# Fitting a helical minibinder to a putative pre-16S rRNA nuclease

The site on this target, a putative pre-16S rRNA nuclease from Candidatus Peregrinibacteria, mixes aliphatic side chains with charged groups and exposed backbone across a strand, loops and helices. A binder has to cover nonpolar surface while compensating any polar group it takes away from water. All structures and binding outcomes here are computed predictions, and none comes from an assay.

Target sequence: MRLLSLDVGGKRTGVAYYDDATDIVLPLDTITHPSDEMLIEHVRALCSERNIDRVIVGLPLLPSGKEGAQSRATRAVADRLQATGIDVLLLDERYTTEALDNPDAAAACTLLRTYIERKDRGRS

Starting binder, 87 residues: SIEPYIKLLGELLEATVKIKNASEGAKFIVGQAKRIAKLMVRLFPNNINVKDVLKAIKKLDAAPPLTREFDIELERAIEAYNRLRNQ

Co-folded model of the target and the binder:
Amino acid sequence: MRLLSLDVGGKRTGVAYYDDATDIVLPLDTITHPSDEMLIEHVRALCSERNIDRVIVGLPLLPSGKEGAQSRATRAVADRLQATGIDVLLLDERYTTEALDNPDAAAACTLLRTYIERKDRGRS
Amino acid sequence: SIEPYIKLLGELLEATVKIKNASEGAKFIVGQAKRIAKLMVRLFPNNINVKDVLKAIKKLDAAPPLTREFDIELERAIEAYNRLRNQ
Repeated sequence: MRLLSLDVGGKRTGVAYYDDATDIVLPLDTITHPSDEMLIEHVRALCSERNIDRVIVGLPLLPSGKEGAQSRATRAVADRLQATGIDVLLLDERYTTEALDNPDAAAACTLLRTYIERKDRGRS
Repeated sequence: SIEPYIKLLGELLEATVKIKNASEGAKFIVGQAKRIAKLMVRLFPNNINVKDVLKAIKKLDAAPPLTREFDIELERAIEAYNRLRNQ
């Protein structure tokens, strides 16, 4: 199972990759995007290039659990990706356990680590 | 084949260079590089260059980020990796 994760920002999106054959989380180059269309096209290209099975998109909910402007913008990107045929899962960012000192790549890695840890806990 | 693992290891070392000033990120990526180098030793036990890379990455992993020691060990790990890639 090959996974891609996205930490979506307004003009920059952090990206990470996971392949369960190696069990390695690999940070990828940040996507700089002047528009959502450019982001979506870049993600589609990555998904084809690396044969991605699922894209994990971090959802930046408010501490209350309500959506704000950032989470709504992120959800719109996820919906457009899903409309292209990509399997997309939103992951709540409020309770990640690690401090991030490089918000683009490190945040995308944390999303994958959180997702993988939750799946492993469900199996054990 | 060893080539996909060499490529992955190179990508992890390149990522370490790019974020070496981010203490927690650098430590995580070096840990990932160590994990793949350990797997490579298991899969290719007769490759001395793989063993040398693992040895260098273990020293890098022991070095504190944001120090001269870390920078030195990172350069040494890259040198060992280049010998592996060029064999």

Each mutation is made in the binder, on the baseline, meaning the best design so far.

## Along the target's strand

Trial 1 is p.Gln32Tyr, in helix 2, where the glutamine lies against target Ile24 and hydrogen bonds to the backbone of target Val25. Grafting it onto the baseline greatly loosens the predicted grip. No reliable pose emerges, perhaps because the bulky ring cannot reproduce the amide's hydrogen bond.

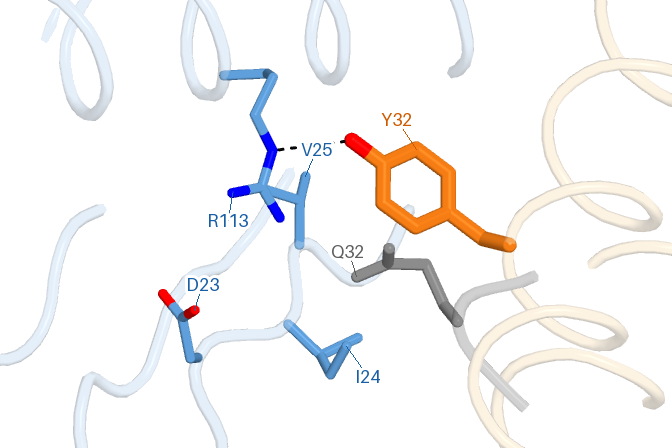
Mutation p.Gln32Tyr, old side chain gray and new orange, with target Asp23, Ile24, Val25 and Arg113 in blue. Dashes in these pictures mark polar contacts in a single prediction; a bond that most other predictions lack is treated as absent in the text.

Trial 2, p.Leu12Thr, replaces a helix 1 leucine resting on target Ile24 and Leu26. In its presence, modelled binding appears sharply diminished. The binder's placement becomes uncertain; threonine is probably too short and polar to cover these two side chains.

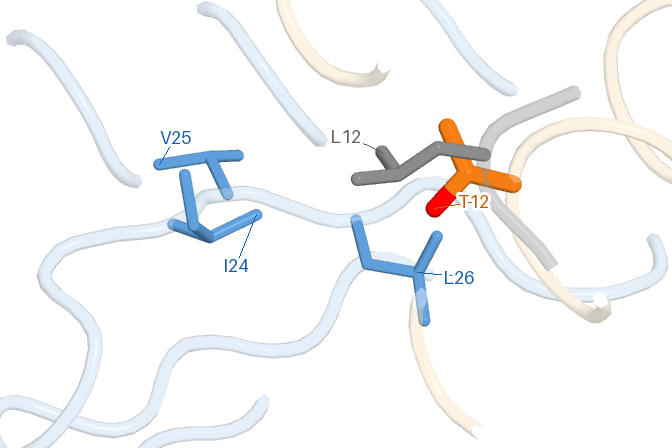
Mutation p.Leu12Thr with target Ile24, Val25 and Leu26.

Trial 3, p.Leu12Ile, offers target Ile24 and Leu26 an isomer of the same leucine. Introducing it is predicted to lower binding. Isoleucine reaches only Leu26, which binder Leu8 no longer contacts. Branching next to the backbone seems to spoil the fit even with hydrophobicity preserved.

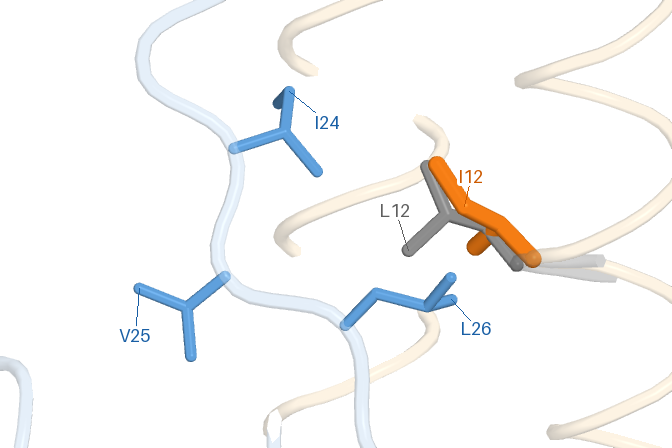
Mutation p.Leu12Ile with target Ile24, Val25 and Leu26.

Trial 4 is p.Leu8Glu, one turn earlier, where leucine covers target Thr22, Ile24 and Leu26. Grafting it onto the baseline severely weakens the computed grip. There is no dependable pose, plausibly because burying a carboxylate on this largely nonpolar patch is costly.

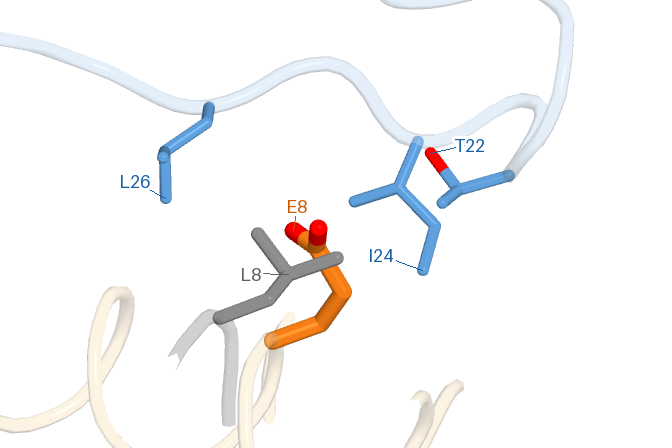
Mutation p.Leu8Glu with target Thr22, Ile24 and Leu26.

## Between the strand and the target's helix

Trial 5, p.Gly25Arg, changes a helix 2 glycine that only grazes target Asp101. With arginine present, predicted binding appears greatly diminished. The complex has no well-defined arrangement, suggesting that the nearby aspartate cannot compensate for accommodating a long, charged chain.

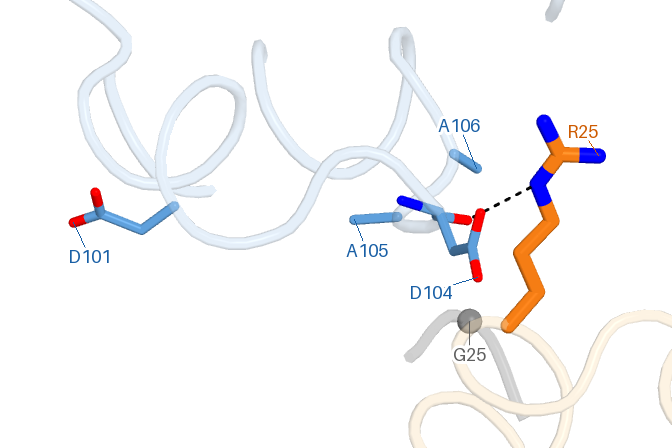
Mutation p.Gly25Arg with target Asp101, Asp104, Ala105 and Ala106.

Trial 6, p.Ala15Tyr, enlarges a helix 1 alanine in faint contact with target Pro27. Introducing it lowers modelled binding. The ring meets target Pro27 and Ala105, and binder Gln32 gains a hydrogen bond to target Arg113. However, binder Glu11 loses its salt bridge to target Arg50. Binder Arg35 loses its hold on target Ile24 and the Asp23 backbone, and approaches the like-charged Arg113. The ring probably makes room by disturbing other contacts.

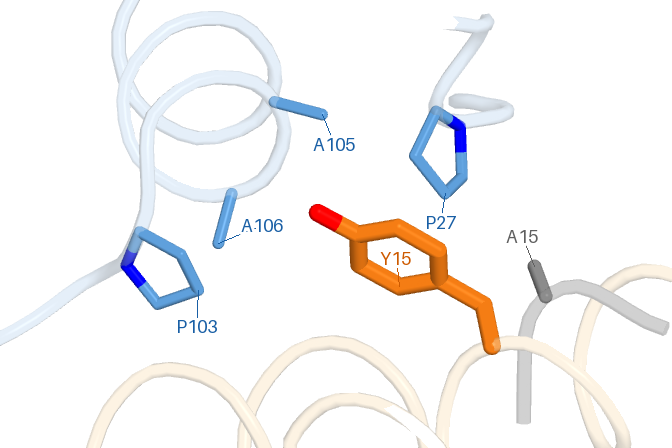
Mutation p.Ala15Tyr with target Pro27, Pro103, Ala105 and Ala106.

Trial 7, p.Gln32Leu, returns to the glutamine that engages target Ile24 and the Val25 backbone. Grafting it in leaves a far looser predicted grip, with no trustworthy pose. Leucine is similar in size but has no hydrogen-bonding side chain, so this result, like tyrosine's, points to a need for the amide.

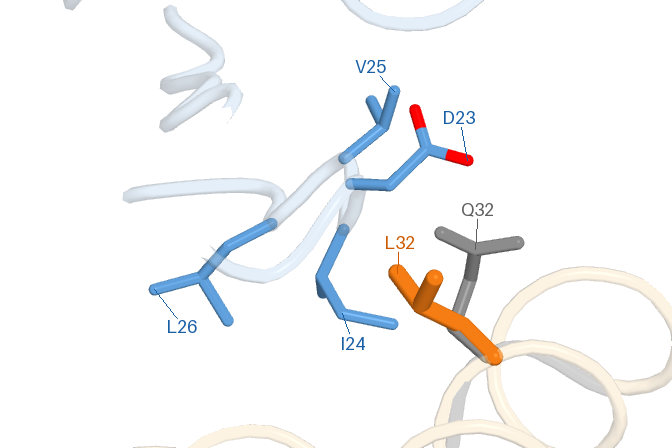
Mutation p.Gln32Leu, laid onto the earlier design's pose, with target Asp23, Ile24, Val25 and Leu26.

Trial 8 is p.Ile19Tyr, late in helix 1, where isoleucine just brushes target Asn102. In its presence, computed binding appears enhanced, and the variant becomes the baseline. Tyrosine settles against target Ala105, although binder Arg35 loses contact with target Ile24. The longer side chain likely spans a gap that isoleucine leaves open.

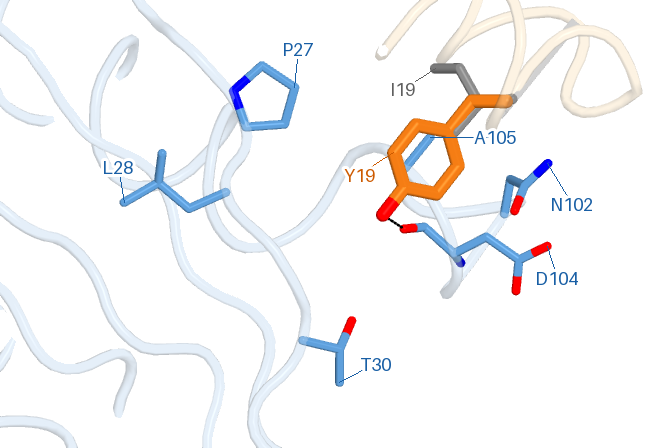
Mutation p.Ile19Tyr with target Pro27, Asn102, Asp104 and Ala105.

Trial 9, p.Leu12Phe, puts a ring in place of the leucine on target Ile24 and Leu26. Introducing it is expected to lower binding steeply. The binder cannot be placed with confidence. Taken with threonine and isoleucine, this suggests a space closely matched to leucine's shape.

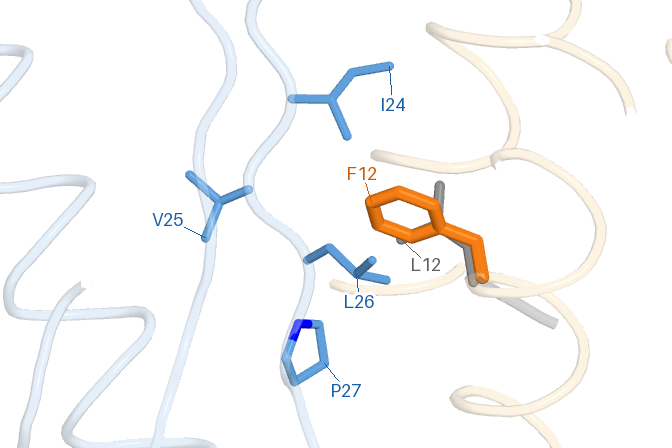
Mutation p.Leu12Phe with target Ile24, Val25, Leu26 and Pro27.

## Around the target's Asp101 loop

Trial 10 is p.Gly25Phe, at a glycine with no consistent target contact in this baseline. Grafting it in improves the predicted grip, and it is carried forward alongside Tyr19. The ring nestles among target Pro27, Leu100, Pro103, Ala105, Ala106 and Cys109. Binder Tyr5 also gains packing against target Thr22, and binder Arg35 against target Asp23 and Ile24. Phenylalanine appears to fill a vacant hydrophobic pocket, which would also explain arginine's poor showing.

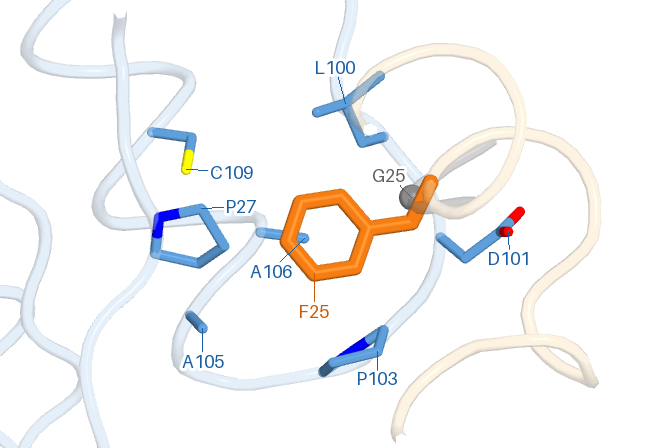
Mutation p.Gly25Phe with target Pro27, Leu100, Pro103, Ala105, Ala106 and Cys109.

Trial 11, p.Phe25Lys, exchanges the ring in that pocket for a flexible chain ending in an amine. With lysine present, modelled binding appears drastically diminished. No convincing pose remains, presumably because the nonpolar lining cannot replace the water around a charge.

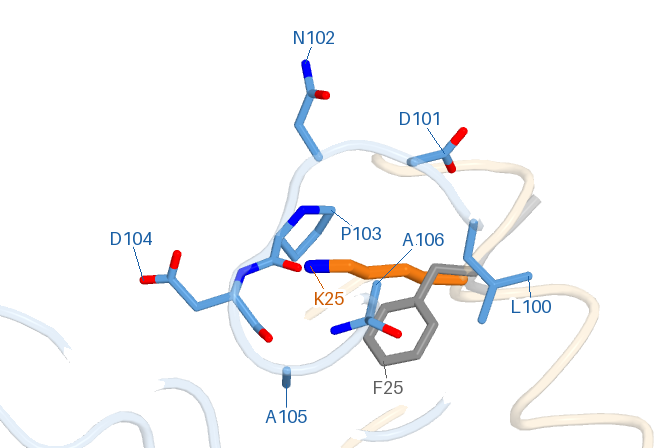
Mutation p.Phe25Lys, laid onto the earlier design's pose, with target Leu100, Asp101, Pro103, Ala105 and Ala106.

Trial 12, p.Phe25Ile, swaps the same pocket-filling ring for an aliphatic group. Introducing it lowers predicted binding. Isoleucine contacts only target Ala105, and binder Tyr19 loses the contact it makes with target Pro103 in the baseline. The smaller side chain probably leaves much of the pocket empty.

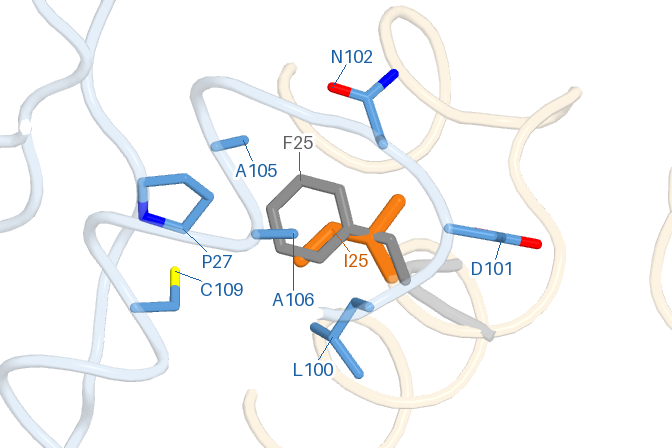
Mutation p.Phe25Ile with target Pro27, Leu100, Ala105, Ala106 and Cys109.

Trial 13 is p.Ser23Pro, at the start of helix 2, where serine makes a backbone hydrogen bond with target Asp101. Grafting it in tightens the computed grip, and it joins Tyr19 and Phe25 in the baseline. Proline only skims Asp101, and binder Arg35 loses its packing against target Asp23, so these contacts do not explain the gain. Proline often suits a helix's first turn and may steady the backbone here.

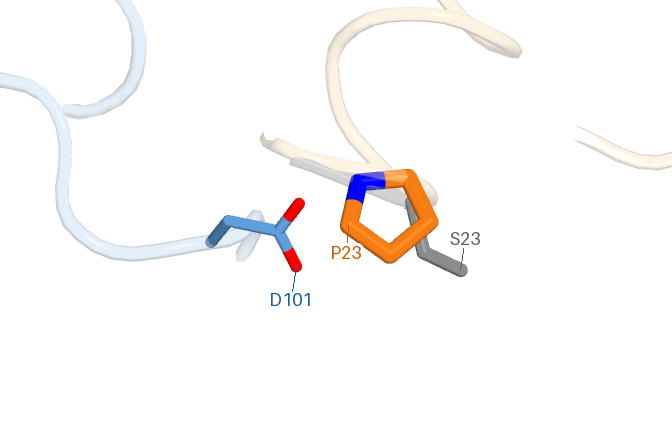
Mutation p.Ser23Pro with target Asp101.

Trial 14 repeats p.Phe25Ile on this baseline, where phenylalanine fills the pocket and also makes a backbone hydrogen bond with target Asp101. In its presence, predicted binding appears diminished. Isoleucine touches only target Ala106, and binder Tyr19 and Ala22 both part from target Pro103. Pro23 apparently does not make up for an underfilled pocket.

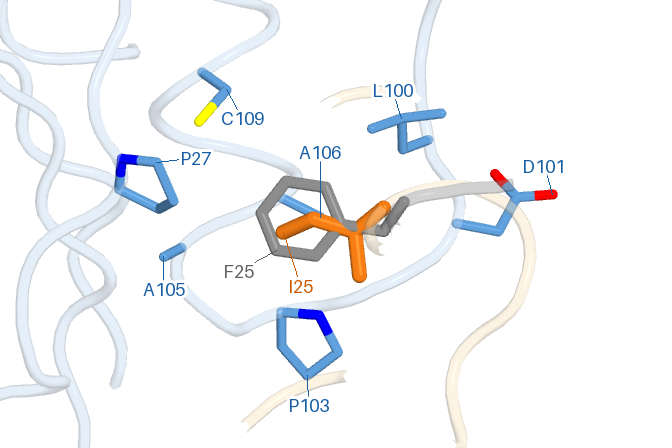
Mutation p.Phe25Ile with target Pro27, Leu100, Pro103, Ala106 and Cys109.

## The pocket and the interface rim

Trial 15, p.Tyr19Val, shortens the residue lying over target Pro103 and Ala105. Introducing it is predicted to lower binding. Valine makes only glancing contact with target Asn102, much as isoleucine does, supporting the idea that this position needs reach.

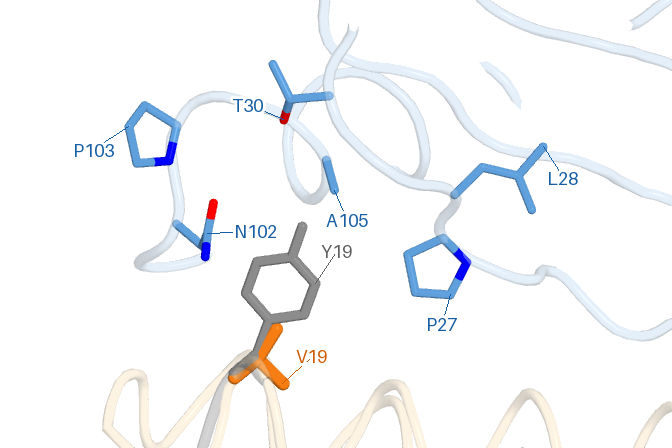
Mutation p.Tyr19Val with target Pro27, Asn102, Pro103 and Ala105.

Trial 16 is p.Arg35Lys, in helix 2. The arginine forms a salt bridge with target Asp23, hydrogen bonds to its backbone and leans on target Ile24. Grafting lysine in leaves the modelled grip essentially unchanged, and the baseline keeps arginine. Lysine preserves these interactions and also packs against Asp23, so either long, positive side chain seems adequate.

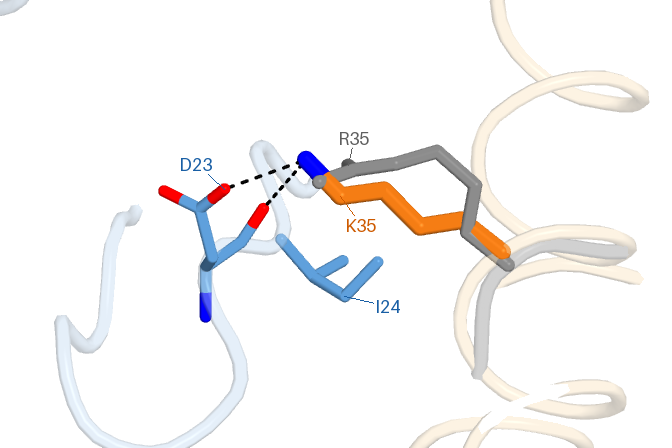
Mutation p.Arg35Lys with target Asp23 and Ile24.

Trial 17, p.Phe25Trp, enlarges the ring seated between target Pro27, the Asp101 loop and the adjoining helix. With tryptophan present, computed binding appears greatly diminished. It retains target Pro103, Ala106 and Cys109 but loses Pro27, Leu100, Ala105 and the hydrogen bond with Asp101. Binder Leu8, Ala22 and Phe28 also lose target Leu26, Pro103 and Cys109, respectively. The indole is probably too large to seat without shifting the binder.

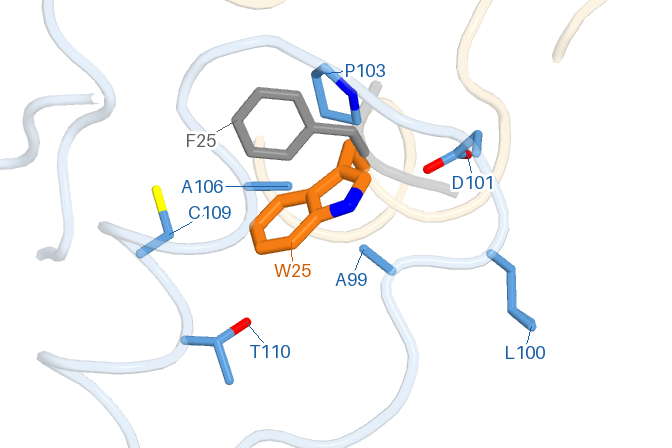
Mutation p.Phe25Trp with target Leu100, Asp101, Pro103, Ala106 and Cys109.

## The whole interface

The best design carries p.Ile19Tyr/p.Ser23Pro/p.Gly25Phe. Its predicted binding is far better than that of the start, and its interface is modelled with confidence.

Final sequence: SIEPYIKLLGELLEATVKYKNAPEFAKFIVGQAKRIAKLMVRLFPNNINVKDVLKAIKKLDAAPPLTREFDIELERAIEAYNRLRNQ

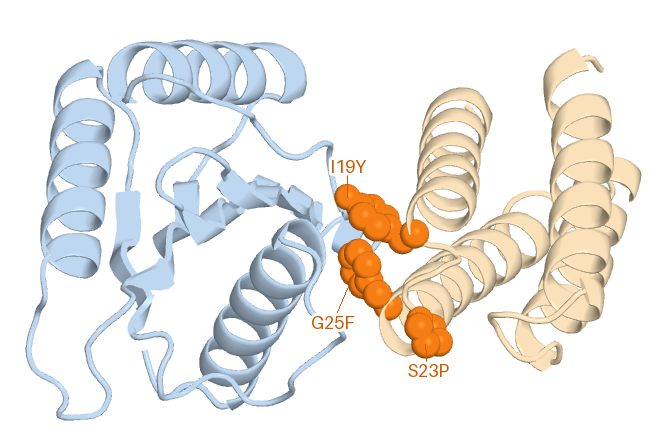
The final complex, target pale blue and binder pale orange, with side chains that differ from the start as orange spheres.

Along the target's strand, the predictions favor leucines at binder positions 8 and 12 over target Ile24 and Leu26, and a glutamine at 32 to hydrogen bond with the backbone of target Val25. In the neighboring pocket they favor phenylalanine at binder position 25, with a far-reaching tyrosine at 19 over target Pro103 and Ala105, and proline at 23 to open helix 2. Binder position 35 accepts arginine or lysine opposite target Asp23. The modelled interface also includes nonpolar contacts from binder Phe28, Ile29 and Ile36, and salt bridges from binder Glu11 and Lys18 to target Arg50 and Asp29, respectively, though no trial mutates these residues.

On the binder, the predictions disfavor an acid at 8, a shorter, beta-branched or aromatic residue at 12, a bulky ring at 15, a short side chain at 19, and loss of the amide at 32. At 25 they disfavor positive charge and demand a close fit, with isoleucine apparently too small and tryptophan too large.